A lone glutamate sits among prolines and an isoleucine, a charged spot on an otherwise greasy stretch of loop. With neighboring hydrophobic strands and a short helix, it forms our site on the phosphatidylglycerol/phosphatidylinositol transfer protein of Mucoromycotina.

The target: MRLWVVLALVAYASALPVQDFFGGTIQSESITICGTEDDLLSIEHINLYPDPPVKGETLSVDFKGYLKETVEEGAYVDVLVKYGVVKILQKRFDLCEQAGQVNKSCPVEKGDFTIDKDVDLPKEIPPGRYTVNARVMTKDNEQITCINGLVNFPR

The starting minibinder, 77 residues long: NQNNGGSSIFDYIIAKILALIVLIIAERPGLSDEEIEIALRAAERAKKIAKKNGIDDPELREAVEKAEKILKEKKAN

Predicted starting complex, target first:
């Protein structure tokens, strides 16, 4: 109650910017955190190079955080991609099957957690507004993290 | 189905984006010759990514096939 009132007043006075109250400081034009302080992955930063991403160029992702508990086989990622308001993809991926893509393997041990990943964006990506939501969950449906991406690719 | 080295989440998303959005574009009226050629290249890129990564997705395949048919018919006119 008392702490809640203080947080509400601060948000009201500051015009409620798009800020992460529970994680570290995120300095990205394209990324926001949709998780809470109860997330098993505490995010220190997510940096994109370039930011915003550019089609036809390599996108470098630099992620740092802290994993509060070891992540076992059975973890998953729910991905939703939209083009404007149109759902392009809604799919669950096995996290441990994808771990090698970022030089990790399951079990992913508790502790400091870093990713450096390059993704080649084809020049043929149609222009428009894209949104991506990724929710990462343990096998027991405990949230690891939640990330939103918003990218507008020009003509 | 998906035994050719497994597909990455990144390549899967990119291929689906290309395939499904190219179909949306292909169905628009009034495409210029340049727009038709750009869309055909995006459809071809989607097929290449799918083949390289062993992606077997009927929705992706059907979207590309339909988009290419529409675009080639428009180009012939």
């Amino acid at each position: 109650m008392r702490l809640w009132v203080v947080l509400a007043l601060v948000a009201y006075a500051s015009a409620l910017p798009v800020q992460d109250f529970f994680g570290g400081t995120i300095q990205s034009e394209s990324i926001t955190i949709c998780g809470t302080e109860d997330d098993l992955l505490s995010i220190e930063h997510i940096n994109l190079y370039p930011d915003p991403p550019v089609k036809g160029e390599t996108l470098s992702v630099d992620f740092k955080g802290y994993l509060k508990e070891t992540v076992e086989e059975g973890a998953y990622v729910d991905v939703l991609v939209k083009y404007g308001v149109v759902k392009i993809l809604q799919k669950r991926f096995d996290l441990c099957e994808q771990a090698g893509q970022v030089n990790k393997s399951c079990p992913v041990e508790k502790g400091d957690f870093t990713i450096d990943k390059d993704v080649d964006l084809p020049k043929e990506i149609p222009p428009g507004r894209y949104t991506v939501n990724a929710r990462v969950m343990t096998k027991d449906n405990e949230q690891i993290t939640c990330i939103n991406g918003l990218v507008n690719f020009p003509r | 189905n998906q035994n050719n080295g497994g597909s990455s989440i990144f390549d899967y998303i990119i291929a689906k984006i290309l395939a499904l959005i190219v179909l949306i574009i292909a169905e628009r009226p009034g495409l210029s010759d340049e727009e038709i050629e750009i869309a055909l290249r995006a459809a071809e890129r989607a097929k290449k990514i799918a083949k390289k990564n062993g992606i077997d997705d009927p929705e992706l395949r059907e979207a590309v096939e339909k988009a290419e048919k529409i675009l080639k018919e428009k180009k012939a006119n």

The binder lays its first helix across the site, while its second passes the proline-rich loop. Each trial mutates the best design so far, called the template. All structures and binding changes here are computed predictions, not measurements.

Trial 1 puts isoleucine in place of Tyr12, which touches the target's Leu89, Lys91 and Phe93, and leucine in place of Ile17, which touches its Val81 and Tyr130. Computed binding drops sharply. Ile12 keeps only Phe93, and Leu17 trades Val81 for target Ile88. Losing the broad ring may matter, but either mutation could be responsible.

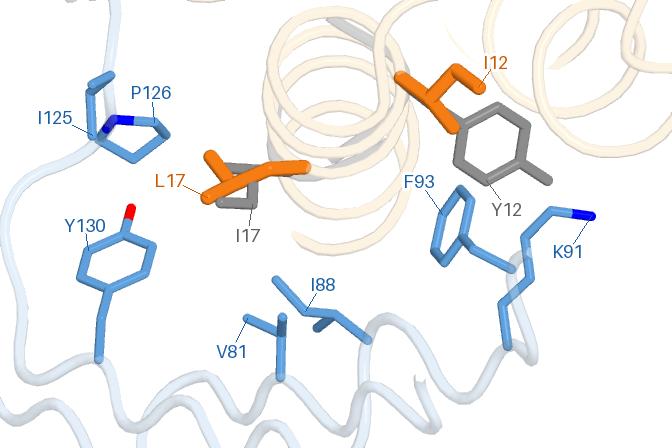
Isoleucine in place of Tyr12 and leucine in place of Ile17, with old side chains gray, new ones orange and target residues, including Phe93 and Tyr130, blue. Each close-up shows one of several predicted models, with close polar atoms joined by dashes; the discussion ignores those that don't recur across predictions.

Trial 2 tries phenylalanine in place of Tyr12, against the same patch. The modelled interaction is about as strong, and the template stays. The ring keeps all its partners, suggesting that the hydroxyl is dispensable.

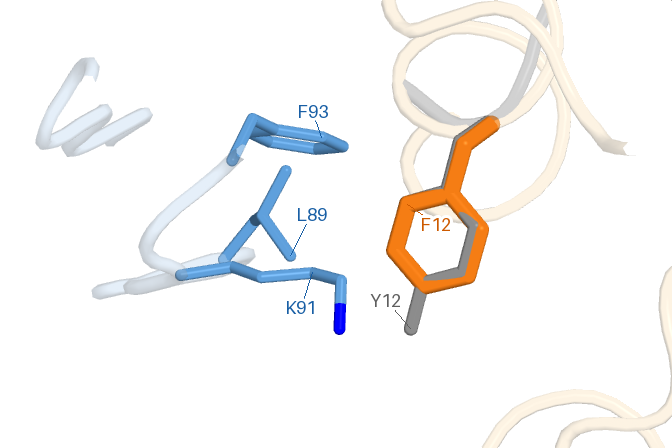
Phenylalanine in place of Tyr12, beside target Leu89, Lys91 and Phe93.

Trial 3 puts tyrosine in place of both Ser8, next to target Gln101, and Ile21, nestled among target Tyr83, Ile88, Pro126 and Tyr130. The calculation disfavors the pair. The binder shifts, with Tyr8 meeting target Phe93 and Gln98 and Tyr21 retaining only Pro126. Backbone hydrogen bonds to Gln98 disappear, perhaps because the added bulk displaces the chain.

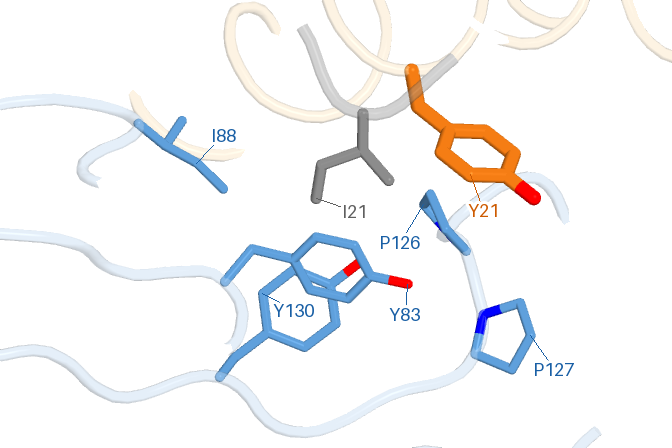
Tyrosine in place of Ile21, near target Tyr83, Ile88, Pro126 and Tyr130.

Trial 4 changes that niche alone, with phenylalanine in place of Ile21. This is expected to be a much weaker binder. Again the binder moves and the ring touches only target Pro126, so the space is probably too tight for an aromatic.

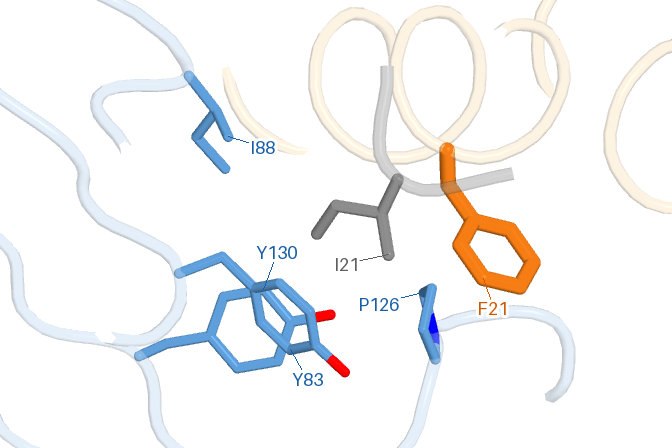
Phenylalanine in place of Ile21, near target Tyr83, Ile88, Pro126 and Tyr130.

In trial 5, arginine goes in place of Ile14, which rests on target Pro122. Computed binding falls steeply. No reliable bound arrangement emerges, so we can only guess that a long, charged side chain suits this nonpolar contact poorly.

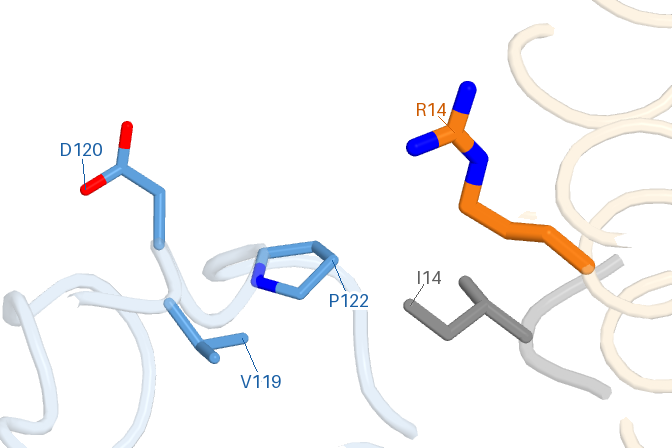
Arginine in place of Ile14, with target Val119, Asp120 and Pro122.

Trial 6 puts proline in place of Ile9, which lies against target Phe93 and Gln98 and hydrogen-bonds to the latter through its backbone. The modelled interaction gets far weaker. Pro9 still touches both, but that bond vanishes, as does the one from binder Ser7. Proline's lack of a backbone NH is a likely cause.

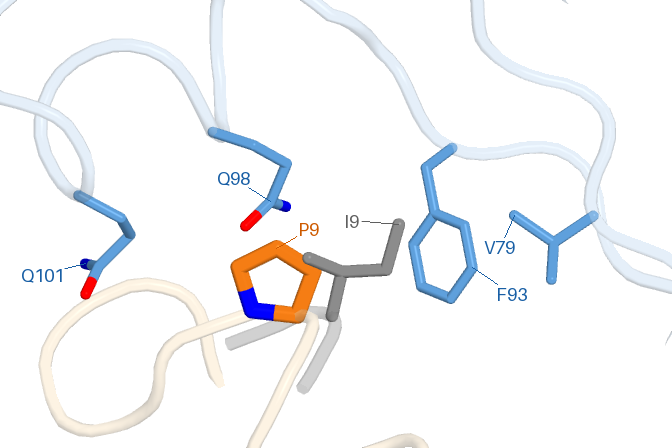
Proline in place of Ile9, near target Phe93, Gln98 and Gln101.

Trial 7 has lysine in place of Ala42, on the second helix against the target's loop glutamate, Glu124. It is strongly disfavored by the calculation. Lysine touches Glu124 without forming a salt bridge, while binder Ile21 and Ile25 lose target Tyr130 and Pro126, respectively. Its length may disturb the packing nearby.

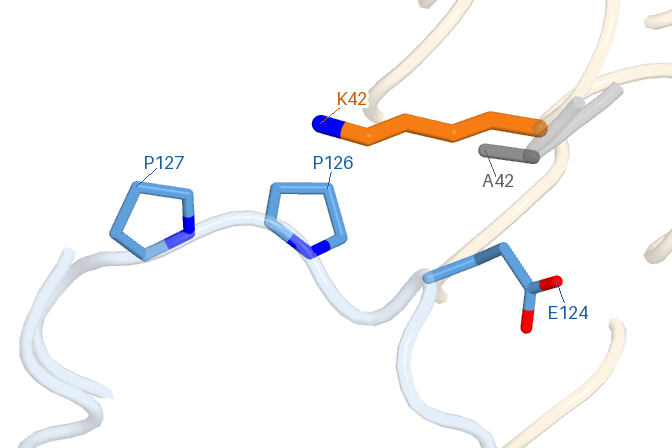
Lysine in place of Ala42, beside target Glu124, Pro126 and Pro127.

Trial 8 combines valine in place of Ser7, whose backbone bonds to target Gln98, with alanine in place of Val22, which has no lasting target contact. Computed binding goes up, and both mutations enter the template. Val7 keeps the bond, Ala22 stays off the interface, and binder Ala42 now meets target Pro126. The contacts do not reveal which mutation helps.

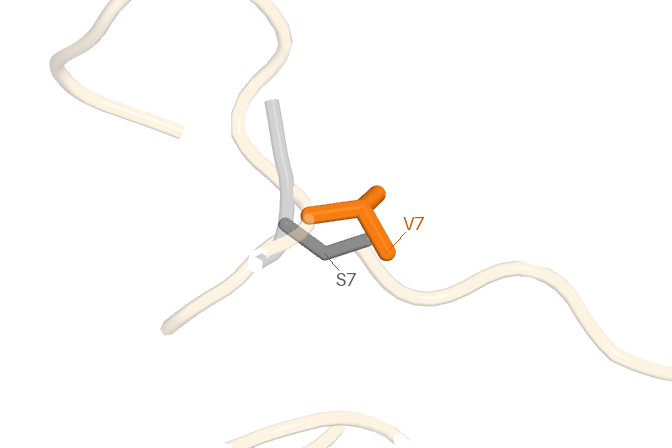
Valine in place of Ser7, with no target residue near enough to draw.

Trial 9 brings glutamine in place of Ser8, now hydrogen-bonded to target Gln101, and methionine in place of Leu20, which touches target Ile88. Predicted binding holds level, so neither is kept. Both newcomers preserve those contacts and apparently do the same jobs.

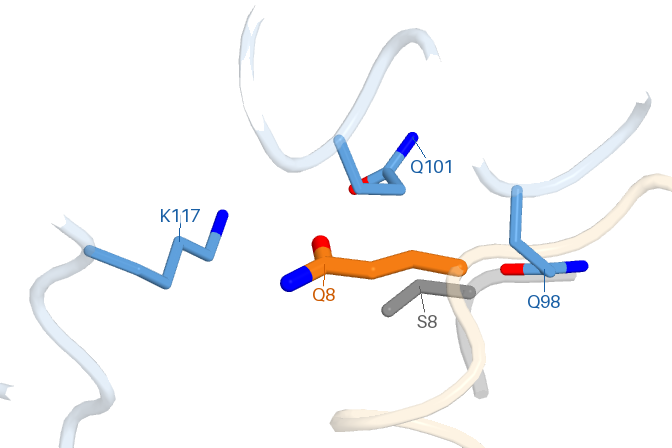
Glutamine in place of Ser8, near target Gln98, Gln101 and Lys117.

Trial 10 puts serine in place of Arg45, which leans on target Pro122 and Glu124, and glutamine in place of the binder's Asn77, which has no regular target partner. The modelled interaction gets stronger, making this the template. Ser45 hydrogen-bonds to Glu124, while Gln77 remains uninvolved. A small hydroxyl may suit the glutamate, though the mutations are not tested separately.

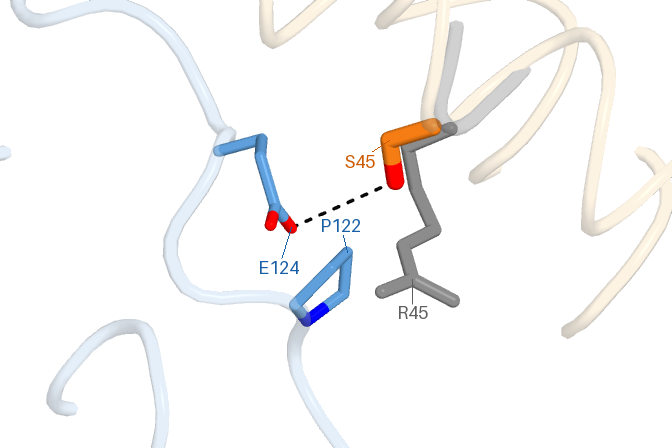
Serine in place of Arg45, beside target Pro122 and Glu124.

Trial 11 tries methionine in place of Ala42, against target Pro126, and asparagine in place of Ser45, the partner of target Glu124. Computed binding goes down. Met42 still touches Pro126, but Asn45 loses the hydrogen bond and only grazes Glu124. That loss or the extra bulk could be the cause.

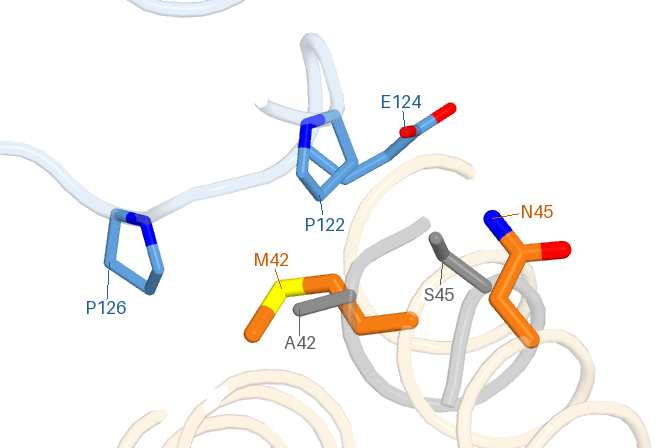
Methionine in place of Ala42 and asparagine in place of Ser45, near target Glu124 and Pro126.

Trial 12 puts tryptophan in place of Tyr12, now on target Lys91 and Phe93, and lysine in place of Ile13, on target Leu89. A far weaker binder is expected. The binder shifts, Trp12 finds no stable contact, and Lys13 lies against Phe93. An oversized ring and a charge on a greasy surface are both plausible culprits.

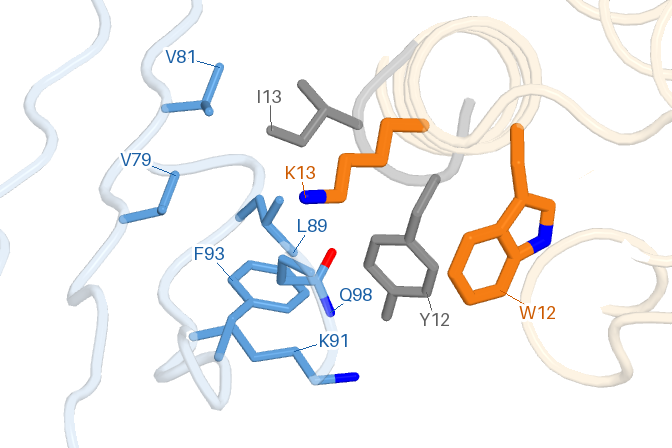
Tryptophan in place of Tyr12 and lysine in place of Ile13, near target Leu89, Lys91 and Phe93.

Trial 13 has histidine in place of Ile25, a neighbor of target Pro126. The modelled interaction weakens. His25 gains a hydrogen bond to target Tyr83, but binder positions 25, 38 and 42 all leave Pro126, and Ser45 loses its bond to target Glu124. The new bond seemingly cannot repay a looser hold on the loop.

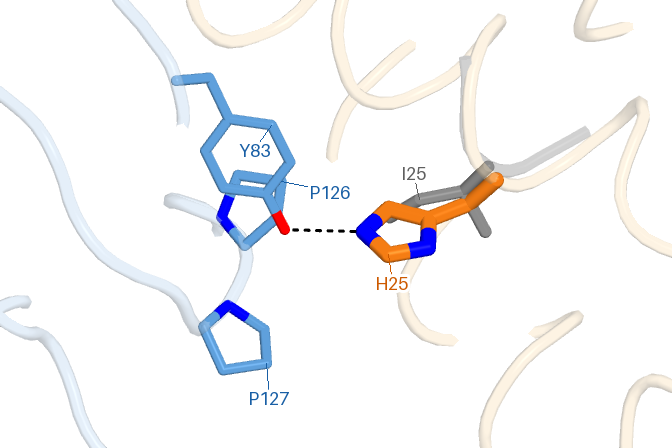
Histidine in place of Ile25, near target Tyr83, Pro126 and Pro127.

Trial 14 pairs leucine in place of Ile13, on target Leu89, with leucine in place of Glu34, which forms a salt bridge with target Arg155. Computed binding is essentially unchanged, and the template stands. Leu13 adds target Val79 and Phe93 while the bridge is lost, so gain and loss may cancel.

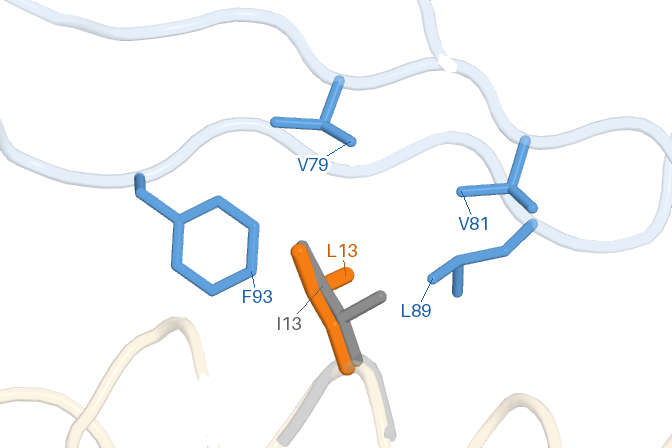
Leucine in place of Ile13, among target Val79, Val81, Leu89 and Phe93.

Trial 15 puts isoleucine in place of Ala42, next to target Pro126. The calculation disfavors it. Ile42 touches target Glu124 instead, and binder Ile25 also loses Pro126. As with lysine and possibly methionine, the side chain seems too large here.

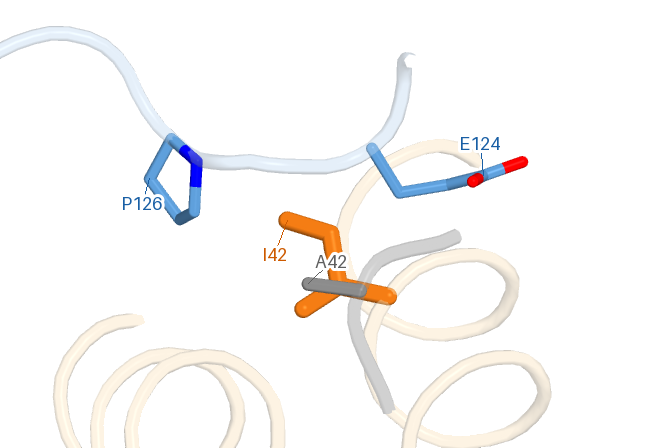
Isoleucine in place of Ala42, beside target Glu124 and Pro126.

Trial 16 tries proline in place of Ile21, among target Tyr83, Ile88, Pro126 and Tyr130. It is favored by the calculation and becomes the template. Pro21 keeps all those partners, while binder Ile9 and Ile13 reach target Val79 and some other contacts lapse. Proline usually strains a helix, but its compact ring may fit where aromatics cannot and let the helix settle differently.

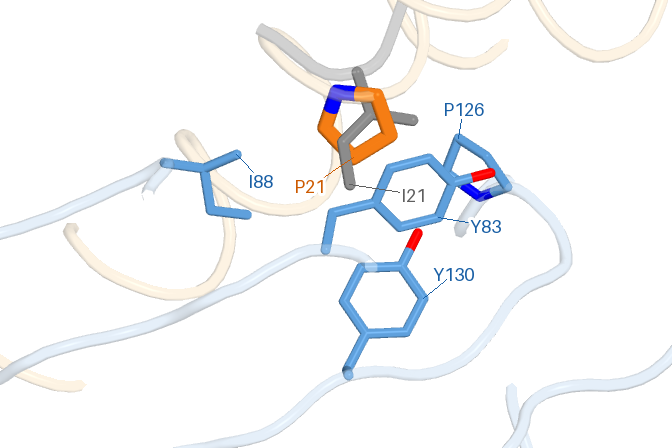
Proline in place of Ile21, near target Tyr83, Ile88, Pro126 and Tyr130.

Trial 17 puts tyrosine in place of Lys16, which lies on target Leu89. The modelled interaction stays about the same, so lysine remains. Tyr16 also touches Leu89, suggesting that a ring and lysine's hydrocarbon stem serve equally well.

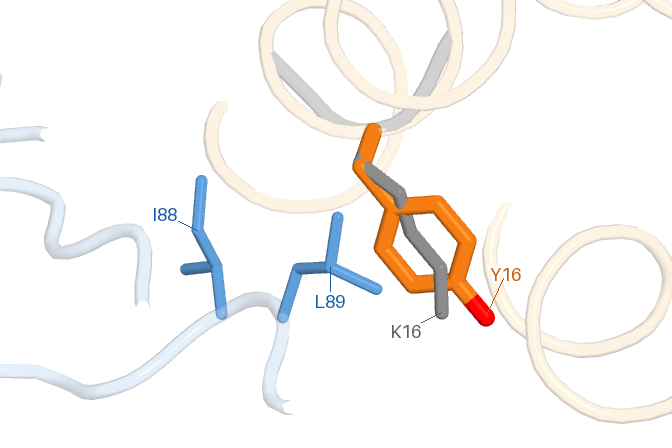
Tyrosine in place of Lys16, beside target Ile88 and Leu89.

The best design overall comes from trial 16, carrying Val7, Pro21, Ala22, Ser45 and Gln77. Its interface is confidently modelled, and it is expected to be a much stronger binder than the start.

Its sequence: NQNNGGVSIFDYIIAKILALPALIIAERPGLSDEEIEIALRAAESAKKIAKKNGIDDPELREAVEKAEKILKEKKAQ

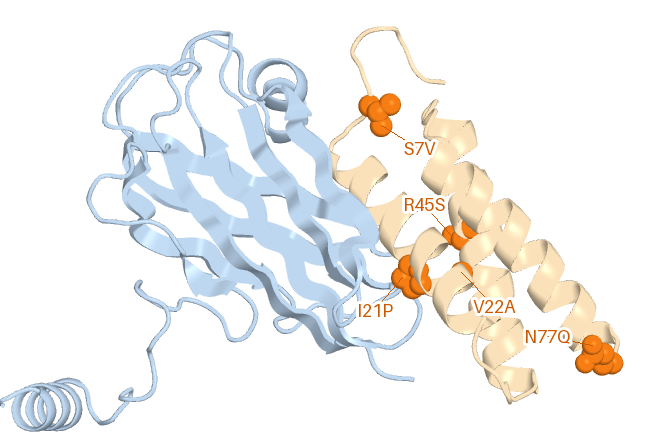
The final complex, with the target pale blue, the binder pale orange and side chains that differ from the start as orange spheres.

For this target, the predictions favor a hydrophobic helix face. Binder Ile9, Phe10, Ile13 and Ile17 cover the target's strands, while Ile14, Leu18 and Ile25 hold its proline-rich loop. Position 12 suits tyrosine or phenylalanine over target Leu89, Lys91 and Phe93, and position 21 wants something compact and nonpolar, with proline the best tried. Binder positions 7 and 9 should keep their backbone bonds to target Gln98. Beside target Glu124 and Pro126, the preferred designs stay small, with alanine at 42 and, less certainly, serine at 45. Positions 8, 16 and 20 appear to allow some variety.

The calculations argue against aromatics at binder position 21, proline at 9, arginine at 14, bulk at 42, and trading the nonpolar contact at 25 for a hydrogen bond.